How does a small helical protein hold on to a surface that mixes greasy side chains with acidic ones? Its nonpolar groups must fit closely, while any charge or backbone group that it shields from water needs a new partner. The target here, a bacterial PqqD family protein, poses this problem to a 94-residue minibinder. All structures and outcomes below are computed, so they are plausible but untested by experiment.

Target sequence: MKPVIDLNAVCEKSPDVIAREIEDEILIVPLVAGIGDADDELYTLNETGQAIWQALDGRRTLNEVAALLAEEFDAPLDEVNTDVLGFTVELTGRGILVAKS

Starting binder sequence: HRFRSNPYLSDEDYKIRVLASALAEFLAEIKRLPFPQMSDDEVRARARAHFRRYAERLAEAGEPEGSAIIRRLIPGLAEFAVEVVRELARRAAQ

Structure prediction before any mutation:
Amino acid sequence: MKPVIDLNAVCEKSPDVIAREIEDEILIVPLVAGIGDADDELYTLNETGQAIWQALDGRRTLNEVAALLAEEFDAPLDEVNTDVLGFTVELTGRGILVAKS
Amino acid sequence: HRFRSNPYLSDEDYKIRVLASALAEFLAEIKRLPFPQMSDDEVRARARAHFRRYAERLAEAGEPEGSAIIRRLIPGLAEFAVEVVRELARRAAQ
């Protein structure tokens, strides 16, 4: 099943992962089988991914998330839209994020 | 428009791979034990001991930078391990 994600989507962190920031890195641990790729892999986020992760609250659309981040980082909105969408598509496909309708 | 594969996950960073591997190994070991009956203090002590041994193995393997990373971050890693094990135990009780 492939989720369809666009900038009008609302996404949230999966309840089946647990994340902790350890010295500027966010480590993400799947709590159930089937999240991410095989073999109990842990995930971390680079600087861009961390910013997006922190802004996802299950209430804002991706458009709204991108607008907040563009303002916060003084970055071009079109570039932030691309990053937010790419981040969300990638992590939703891995089961780390979940799309709400 | 083209999205870069995995541009938001740190999969090439040595620090990240070392941390992730150390924690994953601990979690695999703890899952073979009766972890739902363990106290947070017991899990913490086991996690700290595991990460110390992991750091020693890295140093012996000629990776002193990785060893130093693990040793510096033992407190944070151990607390995260406790949090993960607590949640796994809670789900096992449902």

The binder's N-terminal loop runs along target Thr44 and Asn46 and reaches the helix bearing target Asp83. Its first helix lies against target Glu25 and Leu42, and its third covers the target strands around Ile18 and Val29. Each candidate mutates the running best, initially this starting binder, and only improvements are carried forward.

Asn6His/Pro7Tyr, in the N-terminal loop, is predicted to be neutral. Binder Asn6 only grazes target Glu90 and Arg94, and histidine finds no lasting partner. Tyrosine loses the proline's backbone hydrogen bond to target Asn46, at no apparent net cost.

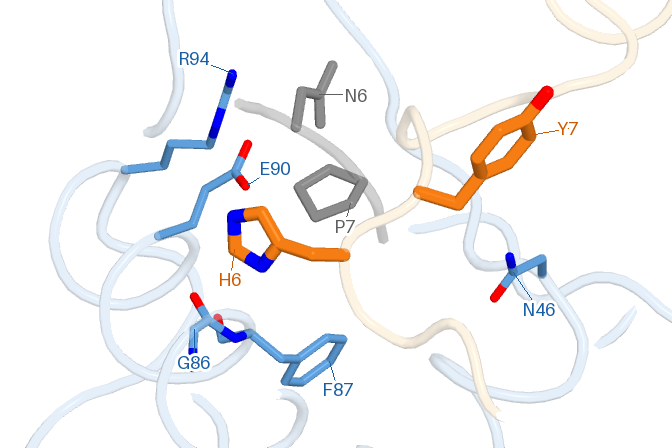
Asn6His/Pro7Tyr near target Asn46, Glu90 and Arg94, with old side chains in gray, new ones in orange and target residues in blue. Here and below, any dashes link polar atoms that lie close in one sampled model; only those that persist from model to model count as bonds in the text.

Glu87Lys, in the third helix, makes predicted binding far weaker. The glutamate rests against target Leu31, whereas with lysine the binder has no reliable placement. Reversing the charge may upset the local electrostatics, but the original contact does not explain so large a loss.

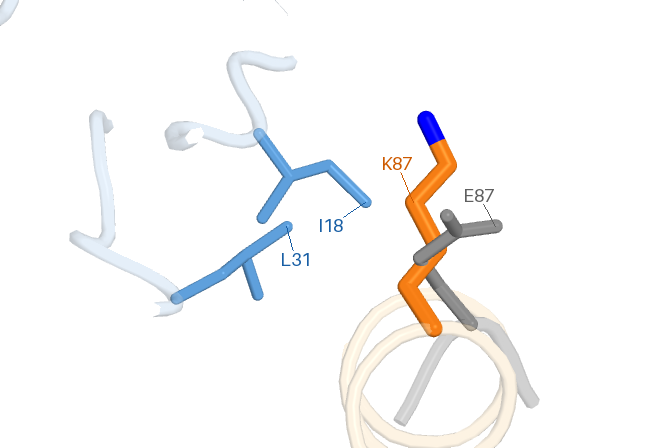
Glu87Lys beside target Ile18 and Leu31.

The loop mutation Tyr8Phe leaves predicted binding about the same. Tyrosine nestles among target Thr48, Asp83, Gly86 and Phe87, and hydrogen-bonds to the target backbone at Asn46 and Asp83. Phenylalanine, lacking the hydroxyl, only brushes target Thr44 and Asn46. Why this costs so little is unclear from the contacts.

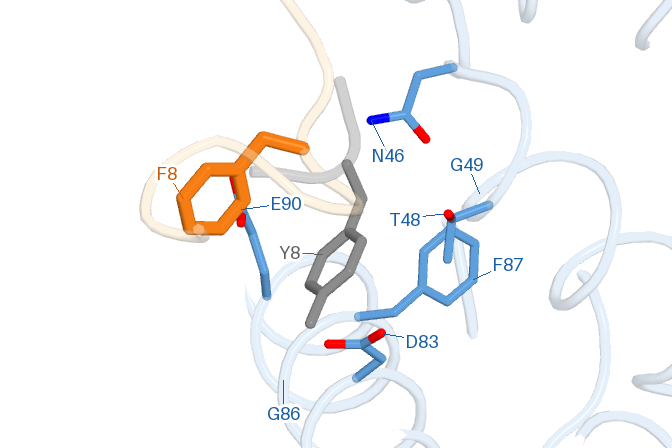
Tyr8Phe among target Asn46, Thr48, Asp83 and Phe87.

Asn6Gly/Phe80Leu is predicted to be beneficial and becomes the running best. In the loop, glycine gives up only glancing contacts. In the third helix, phenylalanine spreads across target Ile18, Ala19, Arg20, Ile22, Leu27 and Val29, of which leucine retains Arg20, Leu27 and Val29. Meanwhile binder Leu23 reaches target Val29, and binder Val84 reaches target Ile18. The smaller side chain may let the helices settle better, or glycine may relax the loop; the pair does not separate these effects.

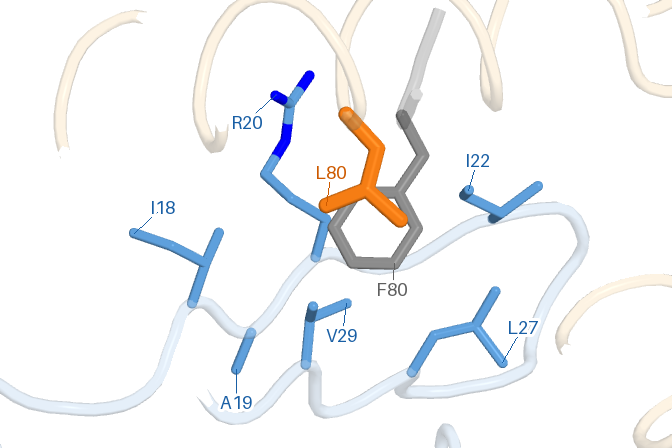
Phe80Leu against target Ile18, Arg20, Ile22, Leu27 and Val29.

With Ala20Met/Arg91Tyr, predicted binding is weaker. Methionine, in the first helix, extends alanine's contact with target Leu42 to the adjoining Tyr43 and Thr44. In the third helix, arginine forms a salt bridge with target Asp16 and a hydrogen bond to the backbone of target Pro15. Tyrosine hydrogen-bonds to that aspartate and touches target Leu31 and Val32, but its lack of charge may outweigh the added packing.

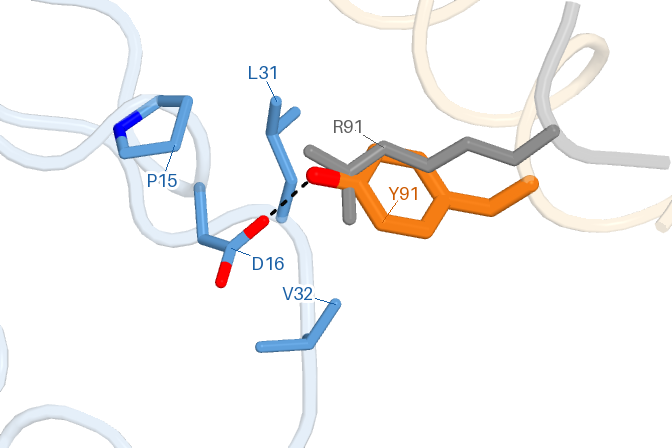
Arg91Tyr near target Pro15, Asp16, Leu31 and Val32.

Ala20Leu/Glu87Arg is predicted to be strongly deleterious. Leucine, like alanine, touches target Leu42. The new arginine keeps contact with target Leu31, adds target Ile18 and hydrogen-bonds to the backbone of target Pro15, a bond that binder Arg91 loses. Together with Glu87Lys, this suggests that a positive charge here interferes with binder Arg91, one helical turn away.

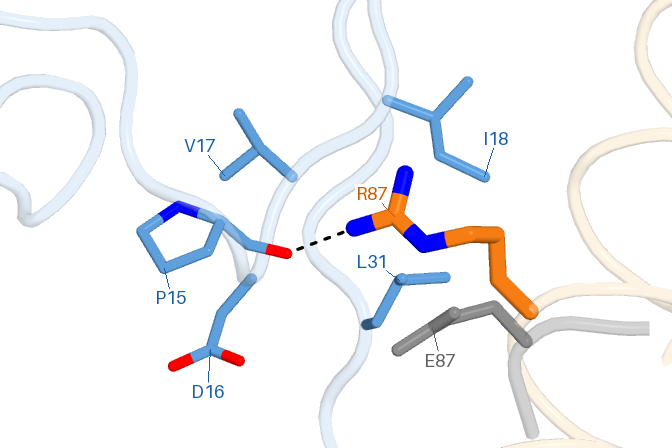
Glu87Arg beside target Pro15, Asp16, Ile18 and Leu31.

For Leu73Glu/Arg91Glu, both in the third helix, predicted binding is much weaker. The leucine normally lies against target Ile22 and Glu23, and the arginine pairs with target Asp16. No trustworthy arrangement emerges for this candidate. Each mutation would put an acid beside a target acid, so repulsion is a likely cause.

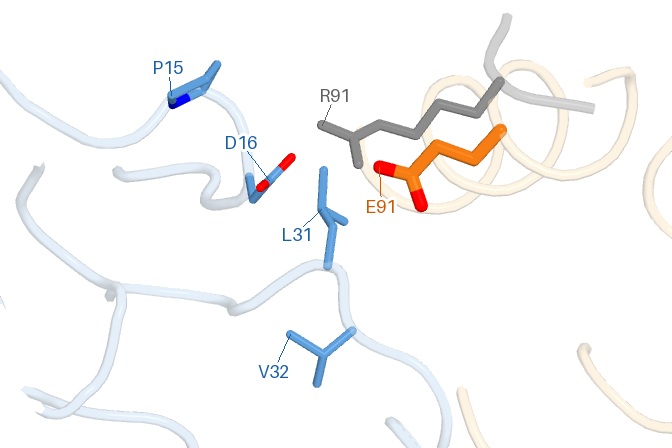
Arg91Glu with target Pro15, Asp16 and Leu31.

Phe3Tyr/Glu79Trp is predicted to be deleterious. In the running best, the loop's Phe3 occupies a largely nonpolar pocket formed by target Thr48, Ala51, Leu69, Phe73, Val80 and Asp83. Tyrosine loses target Ala51 and Leu69 and picks up Ala75, perhaps because its hydroxyl resists burial. In the third helix, glutamate skims target Arg20 and tryptophan makes no stable contact. Either mutation could contribute.

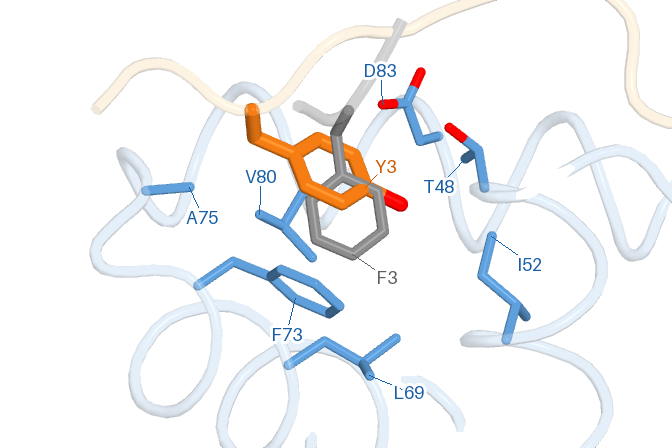
Phe3Tyr among target Thr48, Leu69, Phe73, Ala75 and Val80.

Phe3Ala/Arg91Tyr weakens predicted binding. Alanine no longer engages the pocket, and tyrosine leans on target Leu31 without replacing the arginine's polar bonds. Both ends of the interface lose contacts, so the cost cannot be assigned to one.

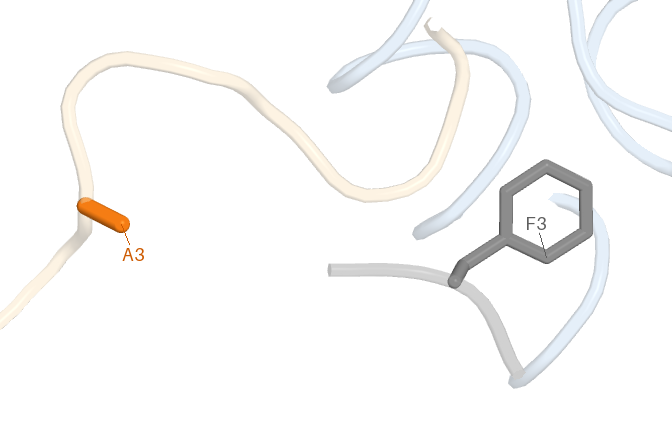
Phe3Ala, with the old binder laid onto the new pose and no target residue close enough to draw.

The pair Phe3Tyr/Arg91Ile is predicted to be deleterious. Tyrosine again misses target Ala51 and Leu69. Isoleucine meets target Leu31, but a hydrocarbon side chain can neither pair with target Asp16 nor hydrogen-bond to target Pro15.

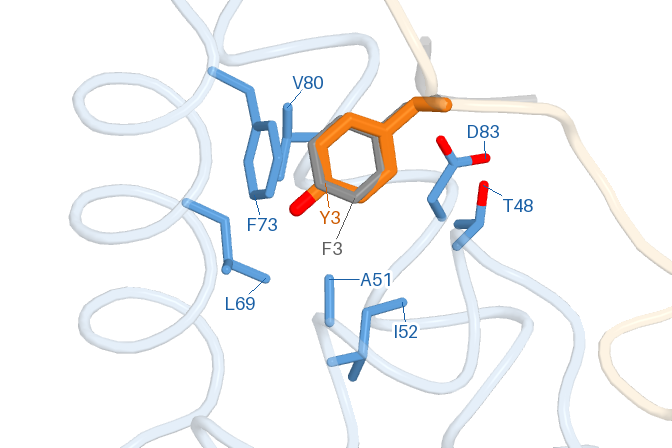
Phe3Tyr near target Thr48, Ala51, Leu69 and Phe73.

Ile16Pro, early in the first helix, gives stronger predicted binding and joins the running best. Proline keeps isoleucine's contact with target Thr44 and adds target Glu25. Binder Lys15 also reaches that glutamate and gains a salt bridge to target Asp24, although some packing against target Val29 and Leu42 disappears. Proline disrupts the middle of a helix but is often tolerated near its start, where its rigidity may help position the neighbouring lysine.

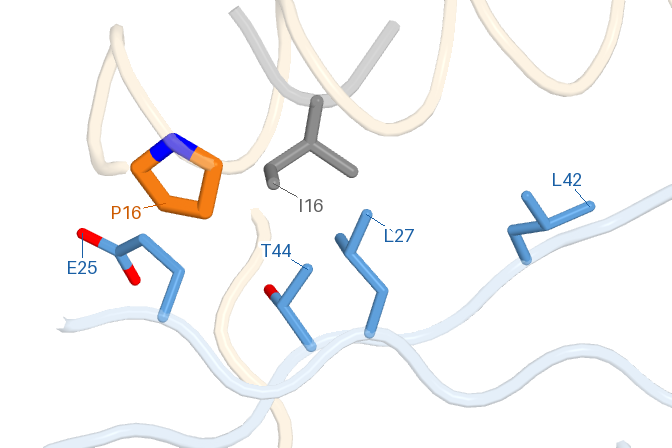
Ile16Pro beside target Glu25, Leu27, Leu42 and Thr44.

Ser5Tyr, in the loop, is predicted to be neutral. The serine's backbone hydrogen bond to target Asp83 goes, and the ring finds nothing to hold. A new hydrogen bond from binder Ser10 to the backbone of target Leu45 may compensate.

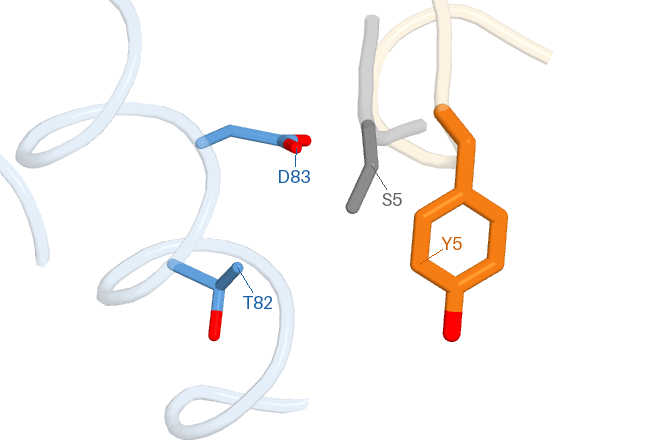
Ser5Tyr near target Thr82 and Asp83.

With Gly6His, predicted binding is essentially unchanged. Histidine hydrogen-bonds to target Glu90, which glycine hardly reaches. Elsewhere the loop loses contacts with target Ile52, Asp83 and Leu91, so the new bond may simply be traded for others.

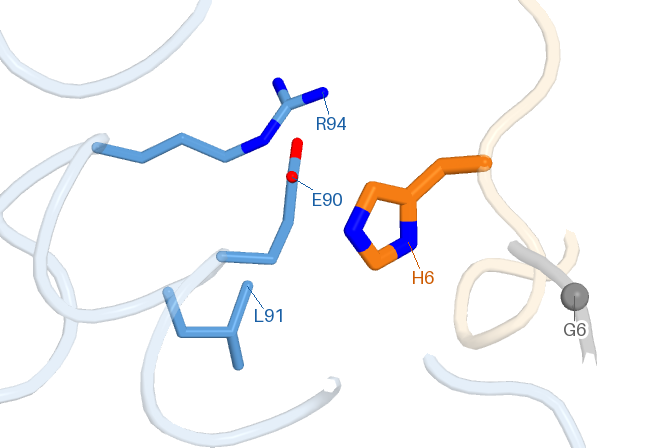
Gly6His near target Glu90, Leu91 and Arg94, with the old binder laid onto the new pose.

The prediction for Ser10Thr/Leu88Met is neutral. In the loop, threonine preserves serine's backbone hydrogen bonds to target Thr44 and its contact with target Asn46, as one would expect of so similar a residue. In the third helix, methionine touches target Leu31 more lightly than leucine does.

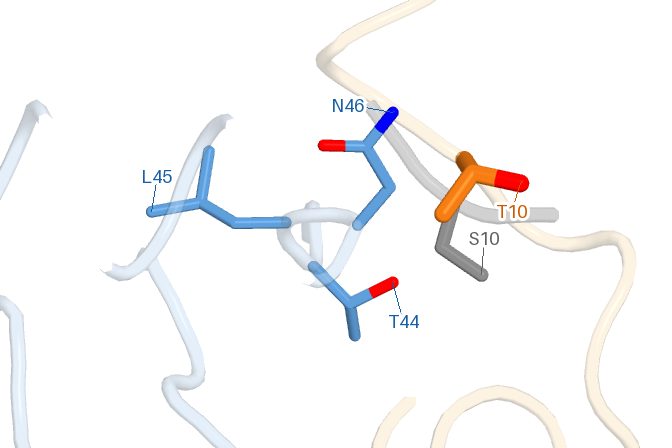
Ser10Thr alongside target Thr44, Leu45 and Asn46.

Ser10Leu/Leu23Met makes little difference to predicted binding. The new leucine loses the hydrogen bonds to target Thr44 and only grazes it, while methionine maintains the first helix's contact with target Leu42. The contacts show nothing that offsets the lost bonds.

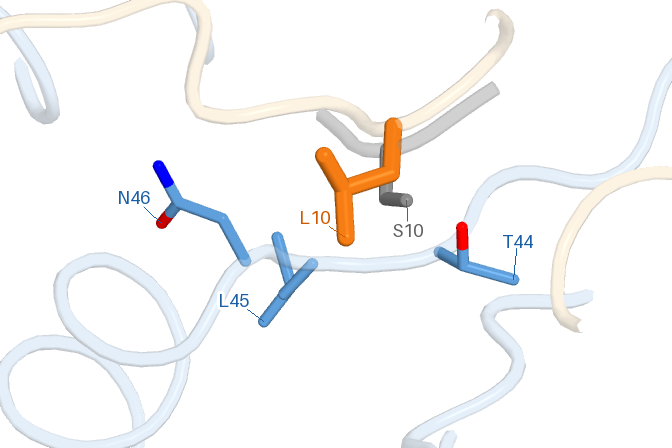
Ser10Leu alongside target Thr44, Leu45 and Asn46.

Leu19Trp, in the first helix, is predicted to be deleterious. Leucine fits against target Glu25 and Leu27, whereas tryptophan leaves the latter and extends to target Ile22 and Glu23. Binder Lys15 loses its salt bridge to target Asp24 and its contact with target Glu25. The bulky ring probably crowds the lysine away from this acidic turn.

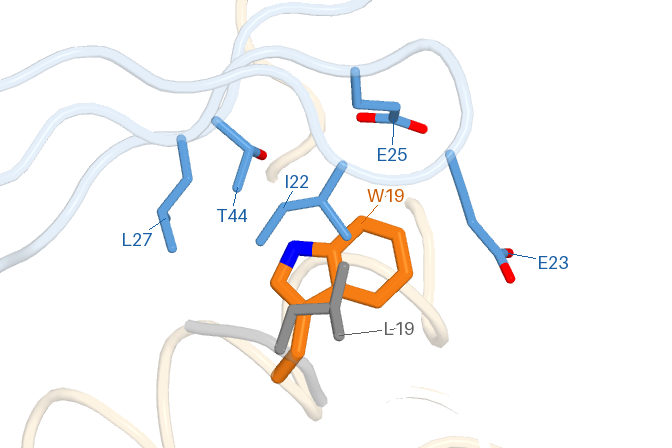
Leu19Trp among target Ile22, Glu23, Glu25 and Leu27.

Arg4Gly/Ser10Gly strengthens predicted binding, and both loop mutations enter the running best. These positions hydrogen-bond through their backbones, to target Asp83 and Thr44 respectively, and the bonds survive removal of the side chains. Binder His1 now rests on target Glu47 and Thr48, and binder Phe3 exchanges target Ile52 for Ala75. Some contacts go, including the bonds from binder Ser5 to target Asp83 and from binder Tyr8 to that aspartate's backbone. Glycine's wider range of backbone angles may let the loop seat better, though neither mutation is tested alone.

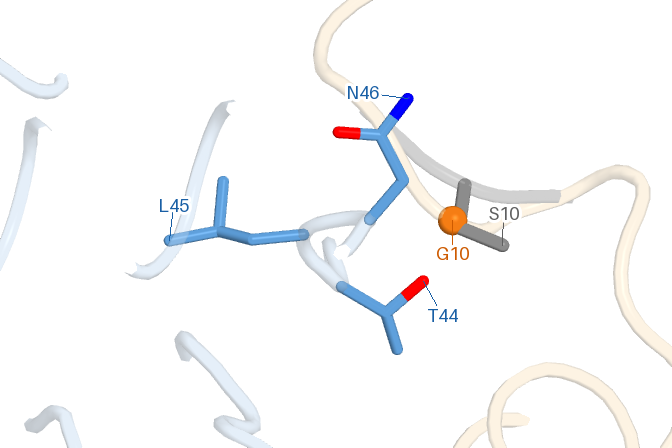
Ser10Gly alongside target Thr44, Leu45 and Asn46.

Tyr8Phe, now in this glycine-rich loop, is predicted to be neutral. The side-chain hydrogen bond to target Asp83 disappears, but phenylalanine keeps the backbone bond to target Asn46 and the ring's packing, and adds target Gly49 and Ile52. The hydroxyl thus appears dispensable in both backgrounds.

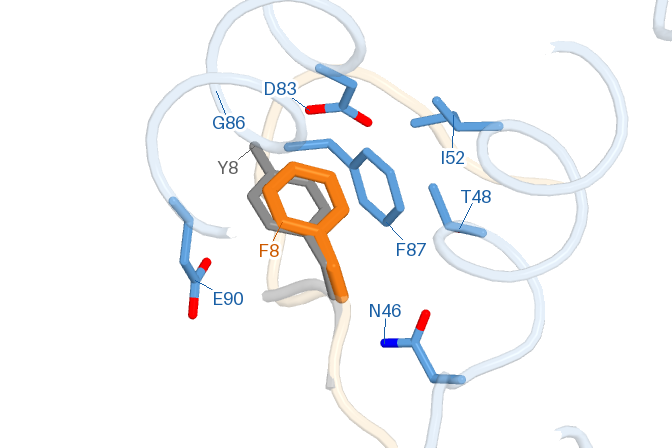
Tyr8Phe among target Asn46, Thr48, Ile52, Asp83 and Phe87.

Tyr8Gln/Glu87Trp is predicted to be strongly deleterious. Glutamine retains the hydrogen bonds to target Asn46 and Asp83 and much of tyrosine's packing. Tryptophan keeps glutamate's contact with target Leu31 but loses target Ile18, and binder His1 slips off target Thr48 and Phe73. These shifts hardly explain the size of the loss, which could reflect the missing aromatic ring in the loop, the missing acid in the helix, or both.

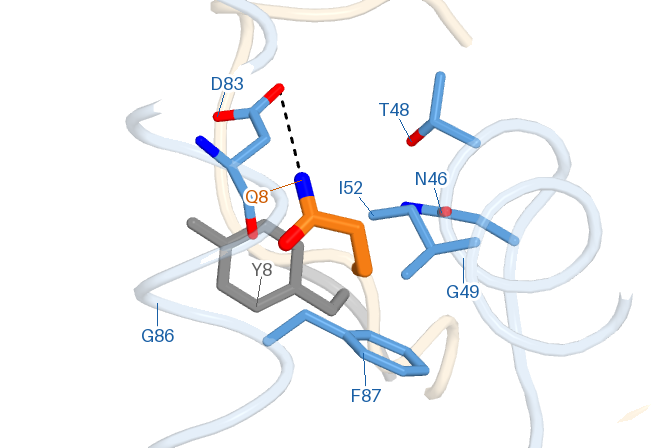
Tyr8Gln among target Asn46, Thr48, Asp83 and Phe87.

The best design overall carries Arg4Gly/Asn6Gly/Ser10Gly/Ile16Pro/Phe80Leu, and its predicted binding is far stronger than that of the start, with a confidently modelled interface.

Final binder sequence: HRFGSGPYLGDEDYKPRVLASALAEFLAEIKRLPFPQMSDDEVRARARAHFRRYAERLAEAGEPEGSAIIRRLIPGLAELAVEVVRELARRAAQ

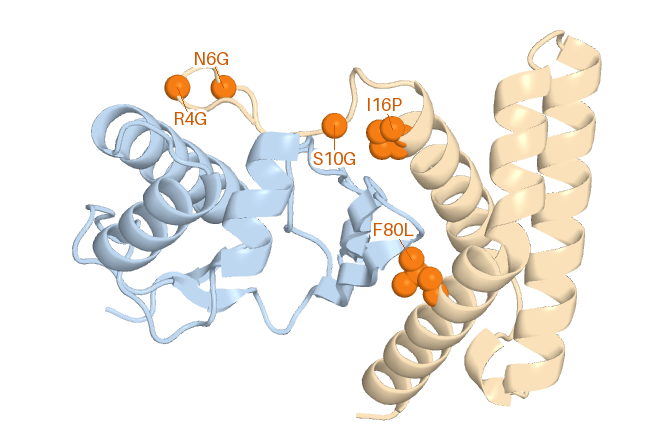
The final complex, with the target in pale blue, the binder in pale orange and side chains that differ from the start as orange spheres.

Against this target, the predictions favor a binder loop that combines backbone hydrogen bonds with aromatic packing: phenylalanine at position 3 against target Phe73 and Val80, and tyrosine or phenylalanine at position 8 against target Gly86 and Phe87. Glycine suits binder positions 4, 6 and 10, although that evidence comes from paired mutations. In the first helix, they favor Pro16 and a compact Leu19, leaving binder Lys15 free to pair with target Glu23 and Asp24.

In the third helix, the favored design covers the target strands with nonpolar Leu73, Leu80 and Val84, and offers Arg72 to target Glu23 and Glu83 to target Arg20. It also keeps Glu87 beside its own Arg91, which engages target Pro15 and Asp16. The predictions argue most directly against positive charge at binder position 87 and tryptophan at 19. Paired mutations also caution against tryptophan at 87, glutamine at 8, an acid at 73, and replacing binder Phe3 or Arg91.